# Reshaping a nanobody against a bacterial phosphatase

The target was a protein-tyrosine-phosphatase from Corynebacterium.

Target sequence: MADTKNHNGTNHNGPKTYSINFVCTGNICRSPMAEVMARQAIKDAGLATQVDIASCGIDGWHVGEGADERTVAELREIGLDGSDHVAQQFGPPAGDTDLFIAMDTGHRSTLIARGVDENRVALMRSFDPEAEDEPSVADPYYGGVDGFTRVRKEIEASLPGLIEHIQSQLD

Starting nanobody, numbered sequentially along the chain: QVQLQESGGGLVQAGGSLRLSCAASGSISNVLFMTWYRQAPGKQREWVATMTILGREYYASSVEGRFTLSRDNAKNTVYLQMNSLKPEDTAVYYCNLRRVSGNYWGQGTQVTVSS

This is the structural model for those sequences.
Amino acid sequence: MADTKNHNGTNHNGPKTYSINFVCTGNICRSPMAEVMARQAIKDAGLATQVDIASCGIDGWHVGEGADERTVAELREIGLDGSDHVAQQFGPPAGDTDLFIAMDTGHRSTLIARGVDENRVALMRSFDPEAEDEPSVADPYYGGVDGFTRVRKEIEASLPGLIEHIQSQLD
Amino acid sequence: QVQLQESGGGLVQAGGSLRLSCAASGSISNVLFMTWYRQAPGKQREWVATMTILGREYYASSVEGRFTLSRDNAKNTVYLQMNSLKPEDTAVYYCNLRRVSGNYWGQGTQVTVSS
Repeated sequence: MADTKNHNGTNHNGPKTYSINFVCTGNICRSPMAEVMARQAIKDAGLATQVDIASCGIDGWHVGEGADERTVAELREIGLDGSDHVAQQFGPPAGDTDLFIAMDTGHRSTLIARGVDENRVALMRSFDPEAEDEPSVADPYYGGVDGFTRVRKEIEASLPGLIEHIQSQLD
Repeated sequence: QVQLQESGGGLVQAGGSLRLSCAASGSISNVLFMTWYRQAPGKQREWVATMTILGREYYASSVEGRFTLSRDNAKNTVYLQMNSLKPEDTAVYYCNLRRVSGNYWGQGTQVTVSS
């Protein structure tokens, strides 16, 4: 048969798709913030029907909980709604995700140790051209409100590069 | 492991031109950012110009209008065309390629602009 179909079990005369999953420890602070912000950026770029977005945590002790109130407050400051988030843990079938976006180097190392191909794991701030080598988004959980604002700004600075990467994968 | 080799530096009179090349040992089609930095003696490394994966170009204000980025994906090479050179452009120029999985740096090429 000619090469008119792709290999993933759907008829690919339609547009390409791409899936991303943001990963932090508990899926209540950093990765829900990134998920909500990225969903809006993808919508603004006209890509919402082609991009599947999720988030999860390395650990399961918050599964079923909503985002941290401070994450919800930071999102509200920029007109976004994080109140529907439900924490979930990394695991199968999350291995079908095209790209995992780890919030820090520890998350990246853990995903790789659990069998995710390193070419399918990026650091959040790798998409910020001004960020240092191997940049992390530090855990704001035990700090003050300023830590959550820093997280939002670091994610925000990374979104344009992330959108360009996604577009390159869809082209 | 991607290796980078810069070339095209040298000595040039003020007002002259040089074209720097950054040749990669592997494909640059999935590189997120292709960036030139420069460092003069005793100064911090400074950002010069960046090309994104989609080909958008950004320049430091000190070089905008005089420097132009380009790339040749078939040759895995990024170029920096430097026109109207000034003595303050004297520096070692470094190429950086950022991929999803890491950053890669060249060894640098010297540009010297005499007055």

All structures and binding outcomes here were predicted by computation, and none was measured experimentally.

## Variant 1

Phe33→Leu + Leu54→Ser + Val100→Tyr ranked far worse than the starting nanobody, which served as the first reference. Originally, Phe33 in CDR1 lay against target Phe127 and Pro129, Leu54 in CDR2 against target Glu164 and Gln167, and Val100 in CDR3 against target Ala122. With a nonpolar side chain altered in every binding loop, the variant could not be placed reliably on the target, and no single substitution could be blamed.

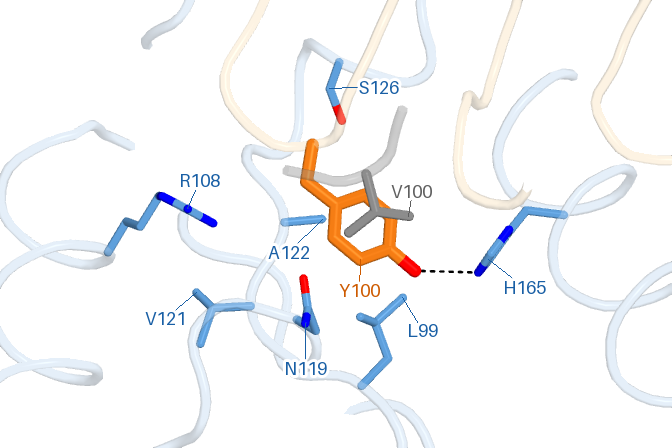
Val100→Tyr near target Asn119, Val121 and Ala122, with the old side chain in gray, the new one in orange and target residues in blue. Here and below, any dashes link polar atoms that lie close in one sampled model; only those that persist from model to model count as bonds in the text.

## Variant 2

Asn30→Gln + Phe33→Leu + Leu54→Tyr ranked worse than the reference. Binder position 30 only grazed the target in either form. Leu33 retained target Pro129 but lost Phe127, while Tyr54 kept the leucine's contacts and added hydrogen bonds to target Asp171 and the backbone of Gln167 and Ser168. These additions may have been worth less than the lost aromatic packing, although the effects were not separated.

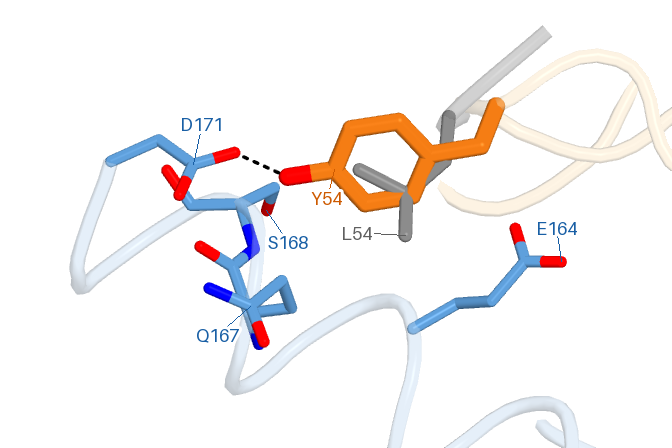
Leu54→Tyr beside target Glu164, Gln167, Ser168 and Asp171.

## Variant 3

With Arg98→Gln + Ser101→His in CDR3, the design ranked far worse. Arg98 had hydrogen-bonded to the target backbone at Ser126, Asp128 and Ala131, whereas the shorter, neutral glutamine reached only Ser126. His101 formed new bonds to the backbone of target Asn119 and Val121, but the nanobody shifted and its Asn103 stopped packing against target Asp133. Loss of an arginine anchor was a plausible cause, though the histidine may have contributed.

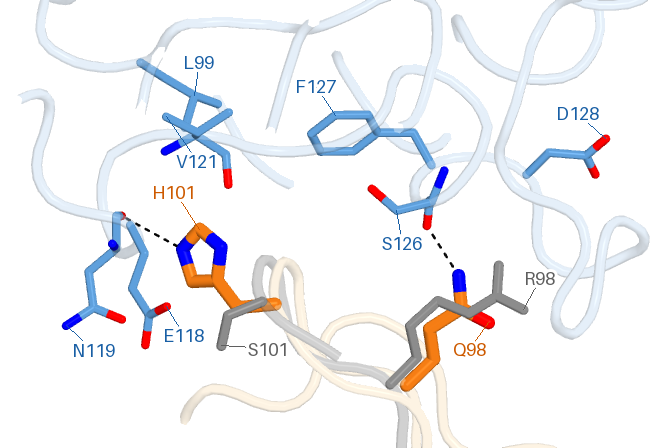
Arg98→Gln + Ser101→His with target Asn119, Val121, Ser126 and Asp128.

## Variant 4

The pair Ile53→Asn + Arg98→Lys ranked worse. Ile53 had rested on the target helix at Glu164 and Ser168, while the polar asparagine merely brushed Ser168. Of the arginine's backbone bonds, Lys98 preserved only that to target Ala131. Binder Tyr37, Trp47 and Thr50 gained contacts along the target loop from Pro129 to Ala131, apparently without making up the deficit.

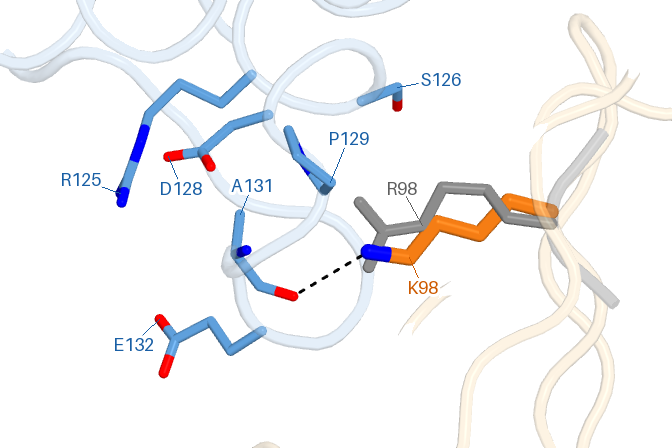
Arg98→Lys beside target Ser126, Asp128 and Ala131.

## Variant 5

Phe33→Tyr + Leu54→Tyr also ranked worse. Tyr33 preserved the ring's packing and added a hydrogen bond to the backbone of target Phe127. Tyr54 bonded to the backbone of target Ser168, but gave up the main-chain bond to Glu164 and the contact with Gln167. Its neighbor in the binder, Ile53, lost its helix packing, suggesting that the new bonds came at the expense of CDR2's fit.

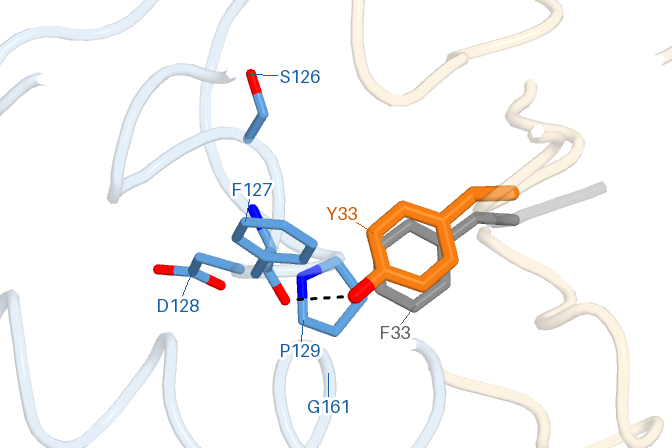
Phe33→Tyr next to target Phe127 and Pro129.

## Variant 6

Combining Phe33→Leu + Thr52→Ser gave a design that ranked worse. Leu33 made only glancing contact where the aromatic ring had covered target Phe127 and Pro129. Ser52 kept the hydrogen bond to target Glu164, but neither it nor binder Ile53 packed against that residue any longer. Thinner packing was a possible explanation, with each substitution's share unresolved.

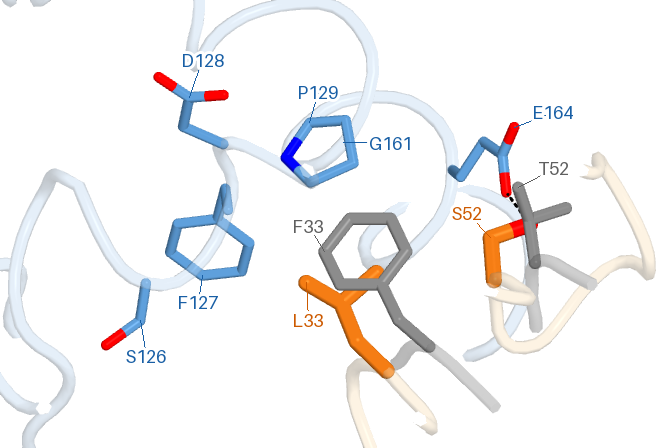
Phe33→Leu + Thr52→Ser facing target Phe127, Pro129 and Glu164.

## Variant 7

Ile53→His, on its own, ranked worse. The histidine made a main-chain hydrogen bond to target Glu164 but did not reproduce the isoleucine's packing against Glu164 and Ser168. Nearby, binder Leu54 lost target Gln167, and binder Arg56 lost its salt bridge to target Glu164. A flat, polar ring seemed to seat CDR2 less well on the helix than a branched aliphatic chain.

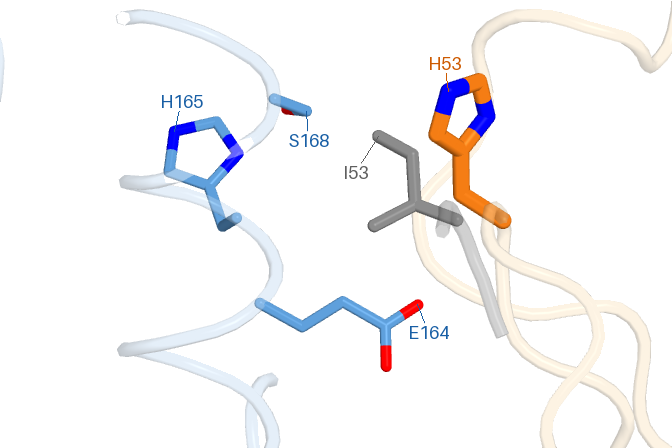
Ile53→His alongside target Glu164, His165 and Ser168.

## Variant 8

The single substitution Arg98→Lys ranked worse than the reference. Lysine still lay against target Ser126 and bonded to the backbone of Ala131, but the bonds to Ser126 and Asp128 disappeared. Because the positive charge was conserved, the result pointed to geometry: arginine's broad guanidinium group can span several backbone carbonyls more readily than lysine's compact ammonium group.

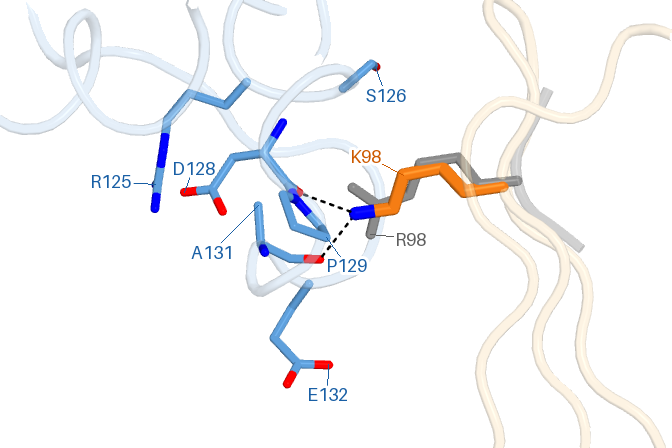
Arg98→Lys among target Ser126, Asp128, Pro129 and Ala131.

## Variant 9

Leu32→Glu in CDR1 ranked far worse. Leucine had nestled against the rings of target Phe127 and His165, and with glutamate no dependable binding arrangement was predicted. Burying a carboxylate there would probably cost much of its hydration, and the many acidic residues on this face of the target may have added repulsion.

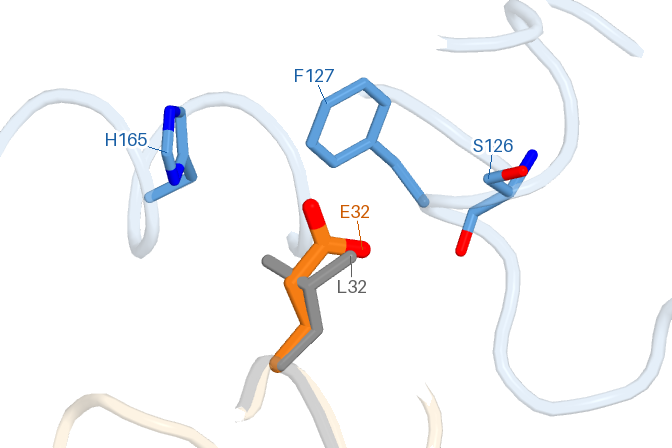
Leu32→Glu overlaid on the reference pose, near target Ser126, Phe127 and His165.

## Variant 10

The combination Phe33→Thr + Arg98→Glu + Asn103→Arg ranked far worse, leaving the starting design as the reference. Its placement was too uncertain for new contacts to be read. The substitutions removed the ring on target Phe127 and Pro129, replaced the asparagine bonded to target Asp133, and reversed the charge at binder position 98. Glutamate's inability to donate bonds to backbone carbonyls was one likely problem among several.

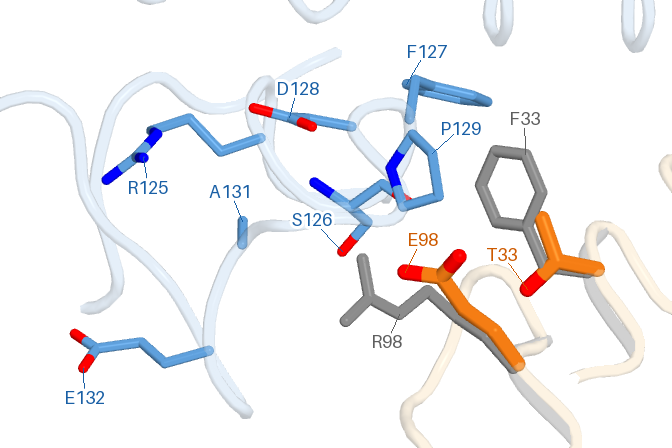
Phe33→Thr + Arg98→Glu overlaid on the reference pose, with target Ser126, Phe127, Asp128, Pro129 and Ala131.

## Variant 11

Thr52→Tyr + Ser101→Ala ranked better and became the reference. Tyr52 exchanged the threonine's hydrogen bond to target Glu164 for packing across Pro129, Gly161 and Glu164, bridging loop and helix. Ala101, like the serine, only skimmed target Glu118 and Asn119. Framework Tyr37 gained contacts with target Pro129 and Glu132, while binder Ile53 lost its helix packing. The larger change in contacts suggested position 52 as the source of the gain, but it was not tested alone.

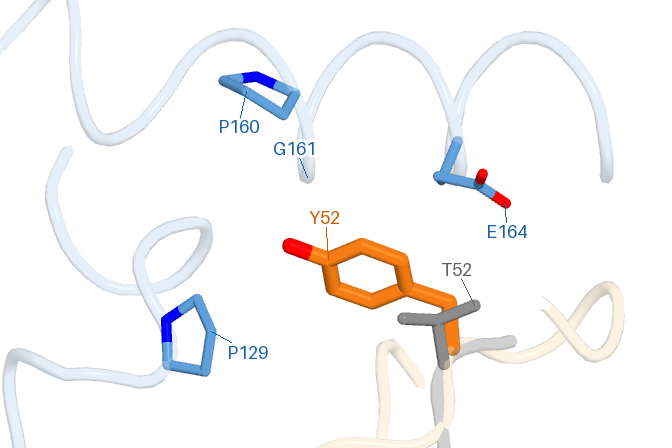
Thr52→Tyr with target Pro129, Pro160, Gly161 and Glu164.

## Variant 12

Arg56→Thr in CDR2 ranked better and was carried forward as well. Arginine had leaned on target Glu164 and formed a salt bridge with it, and threonine engaged the same residue through a hydrogen bond. Exposed salt bridges often yield little net benefit, so a short side chain may have satisfied the carboxylate with less loss of flexibility.

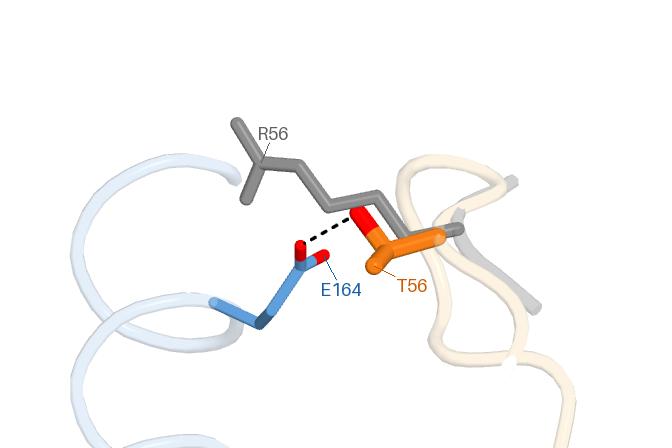
Arg56→Thr opposite target Glu164.

## Variant 13

With Phe33→His, the design ranked about the same, and the reference kept its phenylalanine. Histidine stayed against target Pro129 and traded packing on Phe127 for a bond to the backbone of Ser126. Binder Arg45 gained a salt bridge to target Asp133, while binder Arg98 lost its bonds to target Ser126 and Ala131. Gains and losses appeared to cancel with this smaller aromatic ring.

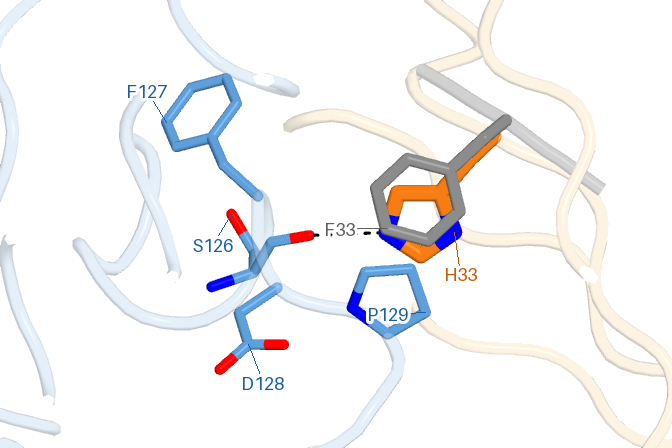
Phe33→His near target Ser126, Phe127 and Pro129.

## Variant 14

Ser29→Ile ranked far worse. Neither residue at this CDR1 position made lasting contact with the target, and binder Asn103 and Trp105 actually gained bonds to target Asp133. The contacts did not explain the result, and an effect on the loop's shape remained conjecture.

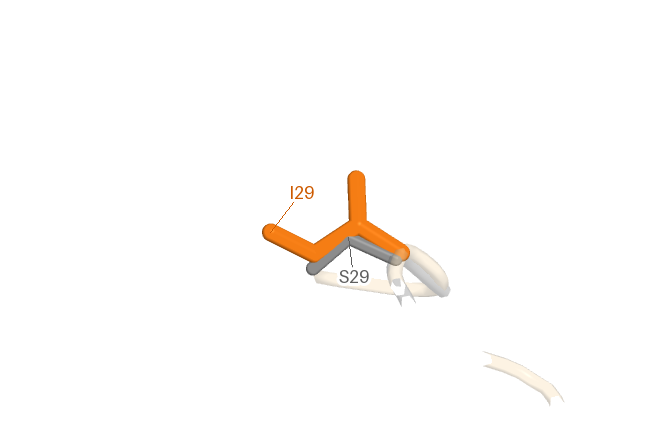
Ser29→Ile, with no target residue close enough to be shown.

## Variant 15

Ile28→Leu + Leu32→Ile + Tyr52→Ser ranked better, and all three substitutions entered the reference. Binder position 28 remained without a persistent target contact. Ile32 held on to target Phe127 while releasing Ser126 and His165, and Ser52 replaced the tyrosine's broad packing with a hydrogen bond to target Glu164.

Framework Trp47 now bonded to the backbone of target Pro129, and framework Tyr37 moved its bond from there to Ala131. The nanobody may have settled more favorably against this loop. Since Ser52 had also appeared in variant 6, which ranked worse, the credit belonged to the combination.

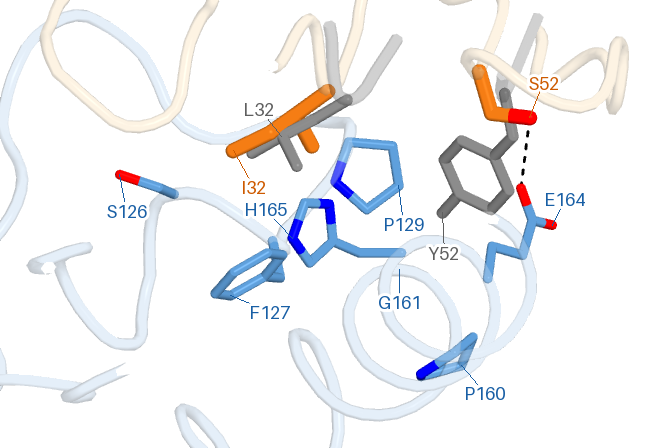
Leu32→Ile + Tyr52→Ser with target Phe127, Pro129, Glu164 and His165.

## Variant 16

Against the updated reference, Ile32→Ser ranked far worse. The small, polar serine scarcely reached target Phe127, where isoleucine had packed. Binder Tyr58 also lost its bond to target Glu164, and new contacts with target Asp133 did not compensate. Together with the glutamate in variant 9, this implied that binder position 32 needed hydrophobic bulk.

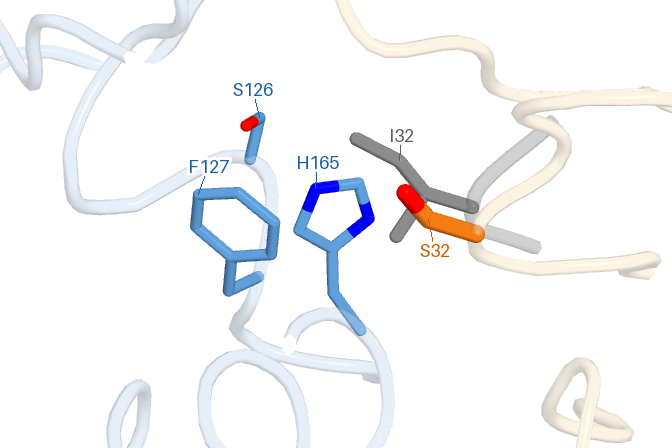
Ile32→Ser beside target Ser126, Phe127 and His165.

## Variant 17

The variant carrying Ile53→Tyr + Leu54→Lys + Val100→Ser ranked far worse. Tyr53 made fuller contact with target Ser168, but Lys54 lost target Gln167. Ser100 bonded to the backbone of target Asn119 in place of valine's packing against Asn119 and Ala122, and binder Ala101 lost its main-chain bond to target Arg108. Replacing aliphatic side chains with more polar ones probably cost more than the new contacts returned, though no substitution was isolated.

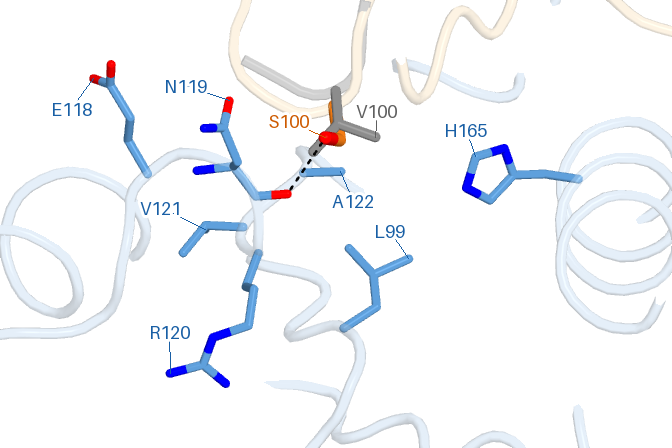
Val100→Ser near target Asn119, Val121 and Ala122.

## Variant 18

Arg98→Tyr ranked far worse and was not retained. In the reference, the arginine bonded to the target backbone at Ser126, Asp128, Ala131 and Asp133, whereas the tyrosine variant yielded no trustworthy complex. A rigid, neutral phenol presumably could not stand in for guanidinium, consistent with the poorer results for variants bearing lysine, glutamine or glutamate here.

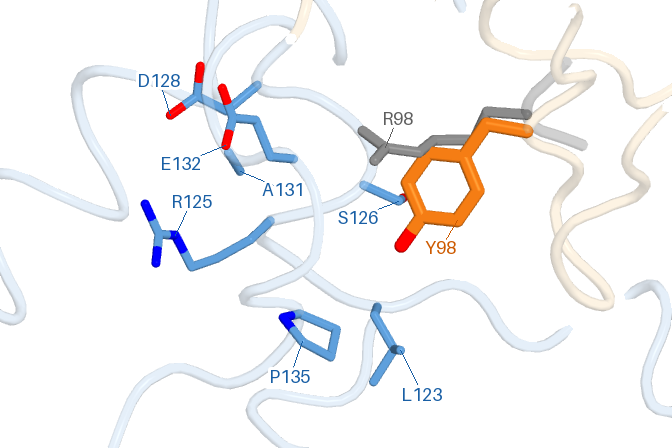
Arg98→Tyr with target Ser126, Asp128, Ala131 and Glu132.

## The resulting design

Variant 15 was the best overall. It ranked far better than the starting nanobody, and its interface was predicted with confidence. Its net changes were Ile28→Leu + Leu32→Ile + Thr52→Ser + Arg56→Thr + Ser101→Ala.

Final sequence: QVQLQESGGGLVQAGGSLRLSCAASGSLSNVIFMTWYRQAPGKQREWVATMSILGTEYYASSVEGRFTLSRDNAKNTVYLQMNSLKPEDTAVYYCNLRRVAGNYWGQGTQVTVSS

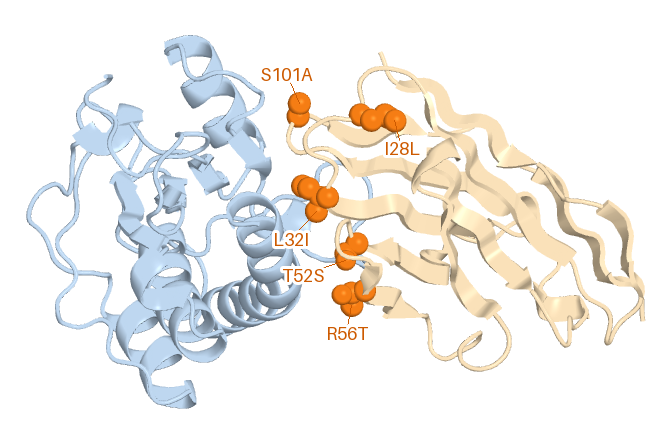
The final complex, with the target in pale blue, the binder in pale orange and side chains that differ from the start as orange spheres.

## What the predictions favored

The clearest preferences were for arginine at binder position 98, bonding to the target backbone between Ser126 and Asp133, and for leucine or isoleucine at binder position 32, against target Phe127. An aromatic ring at binder position 33 appeared to suit target Pro129, with phenylalanine and histidine about equal. In the best design, binder Tyr37, Arg45, Trp47, Thr50, Asn103 and Trp105 extended the interface along the acidic target loop from Pro129 to Asp133.

Along the target helix, the favored design met Glu164 with hydrogen bonds from binder Ser52, Thr56 and Tyr58, although only the threonine's benefit was shown in isolation. It kept aliphatic side chains at binder positions 53 and 54, and at position 100 against target Ala122.

The predictions disfavored replacing binder Arg98, even with lysine, and placing a small polar or acidic residue at 32, histidine at 53 or isoleucine at 29. Variants that gave up nonpolar packing often ranked worse despite new hydrogen bonds, so additional contacts alone were a poor guide to predicted binding.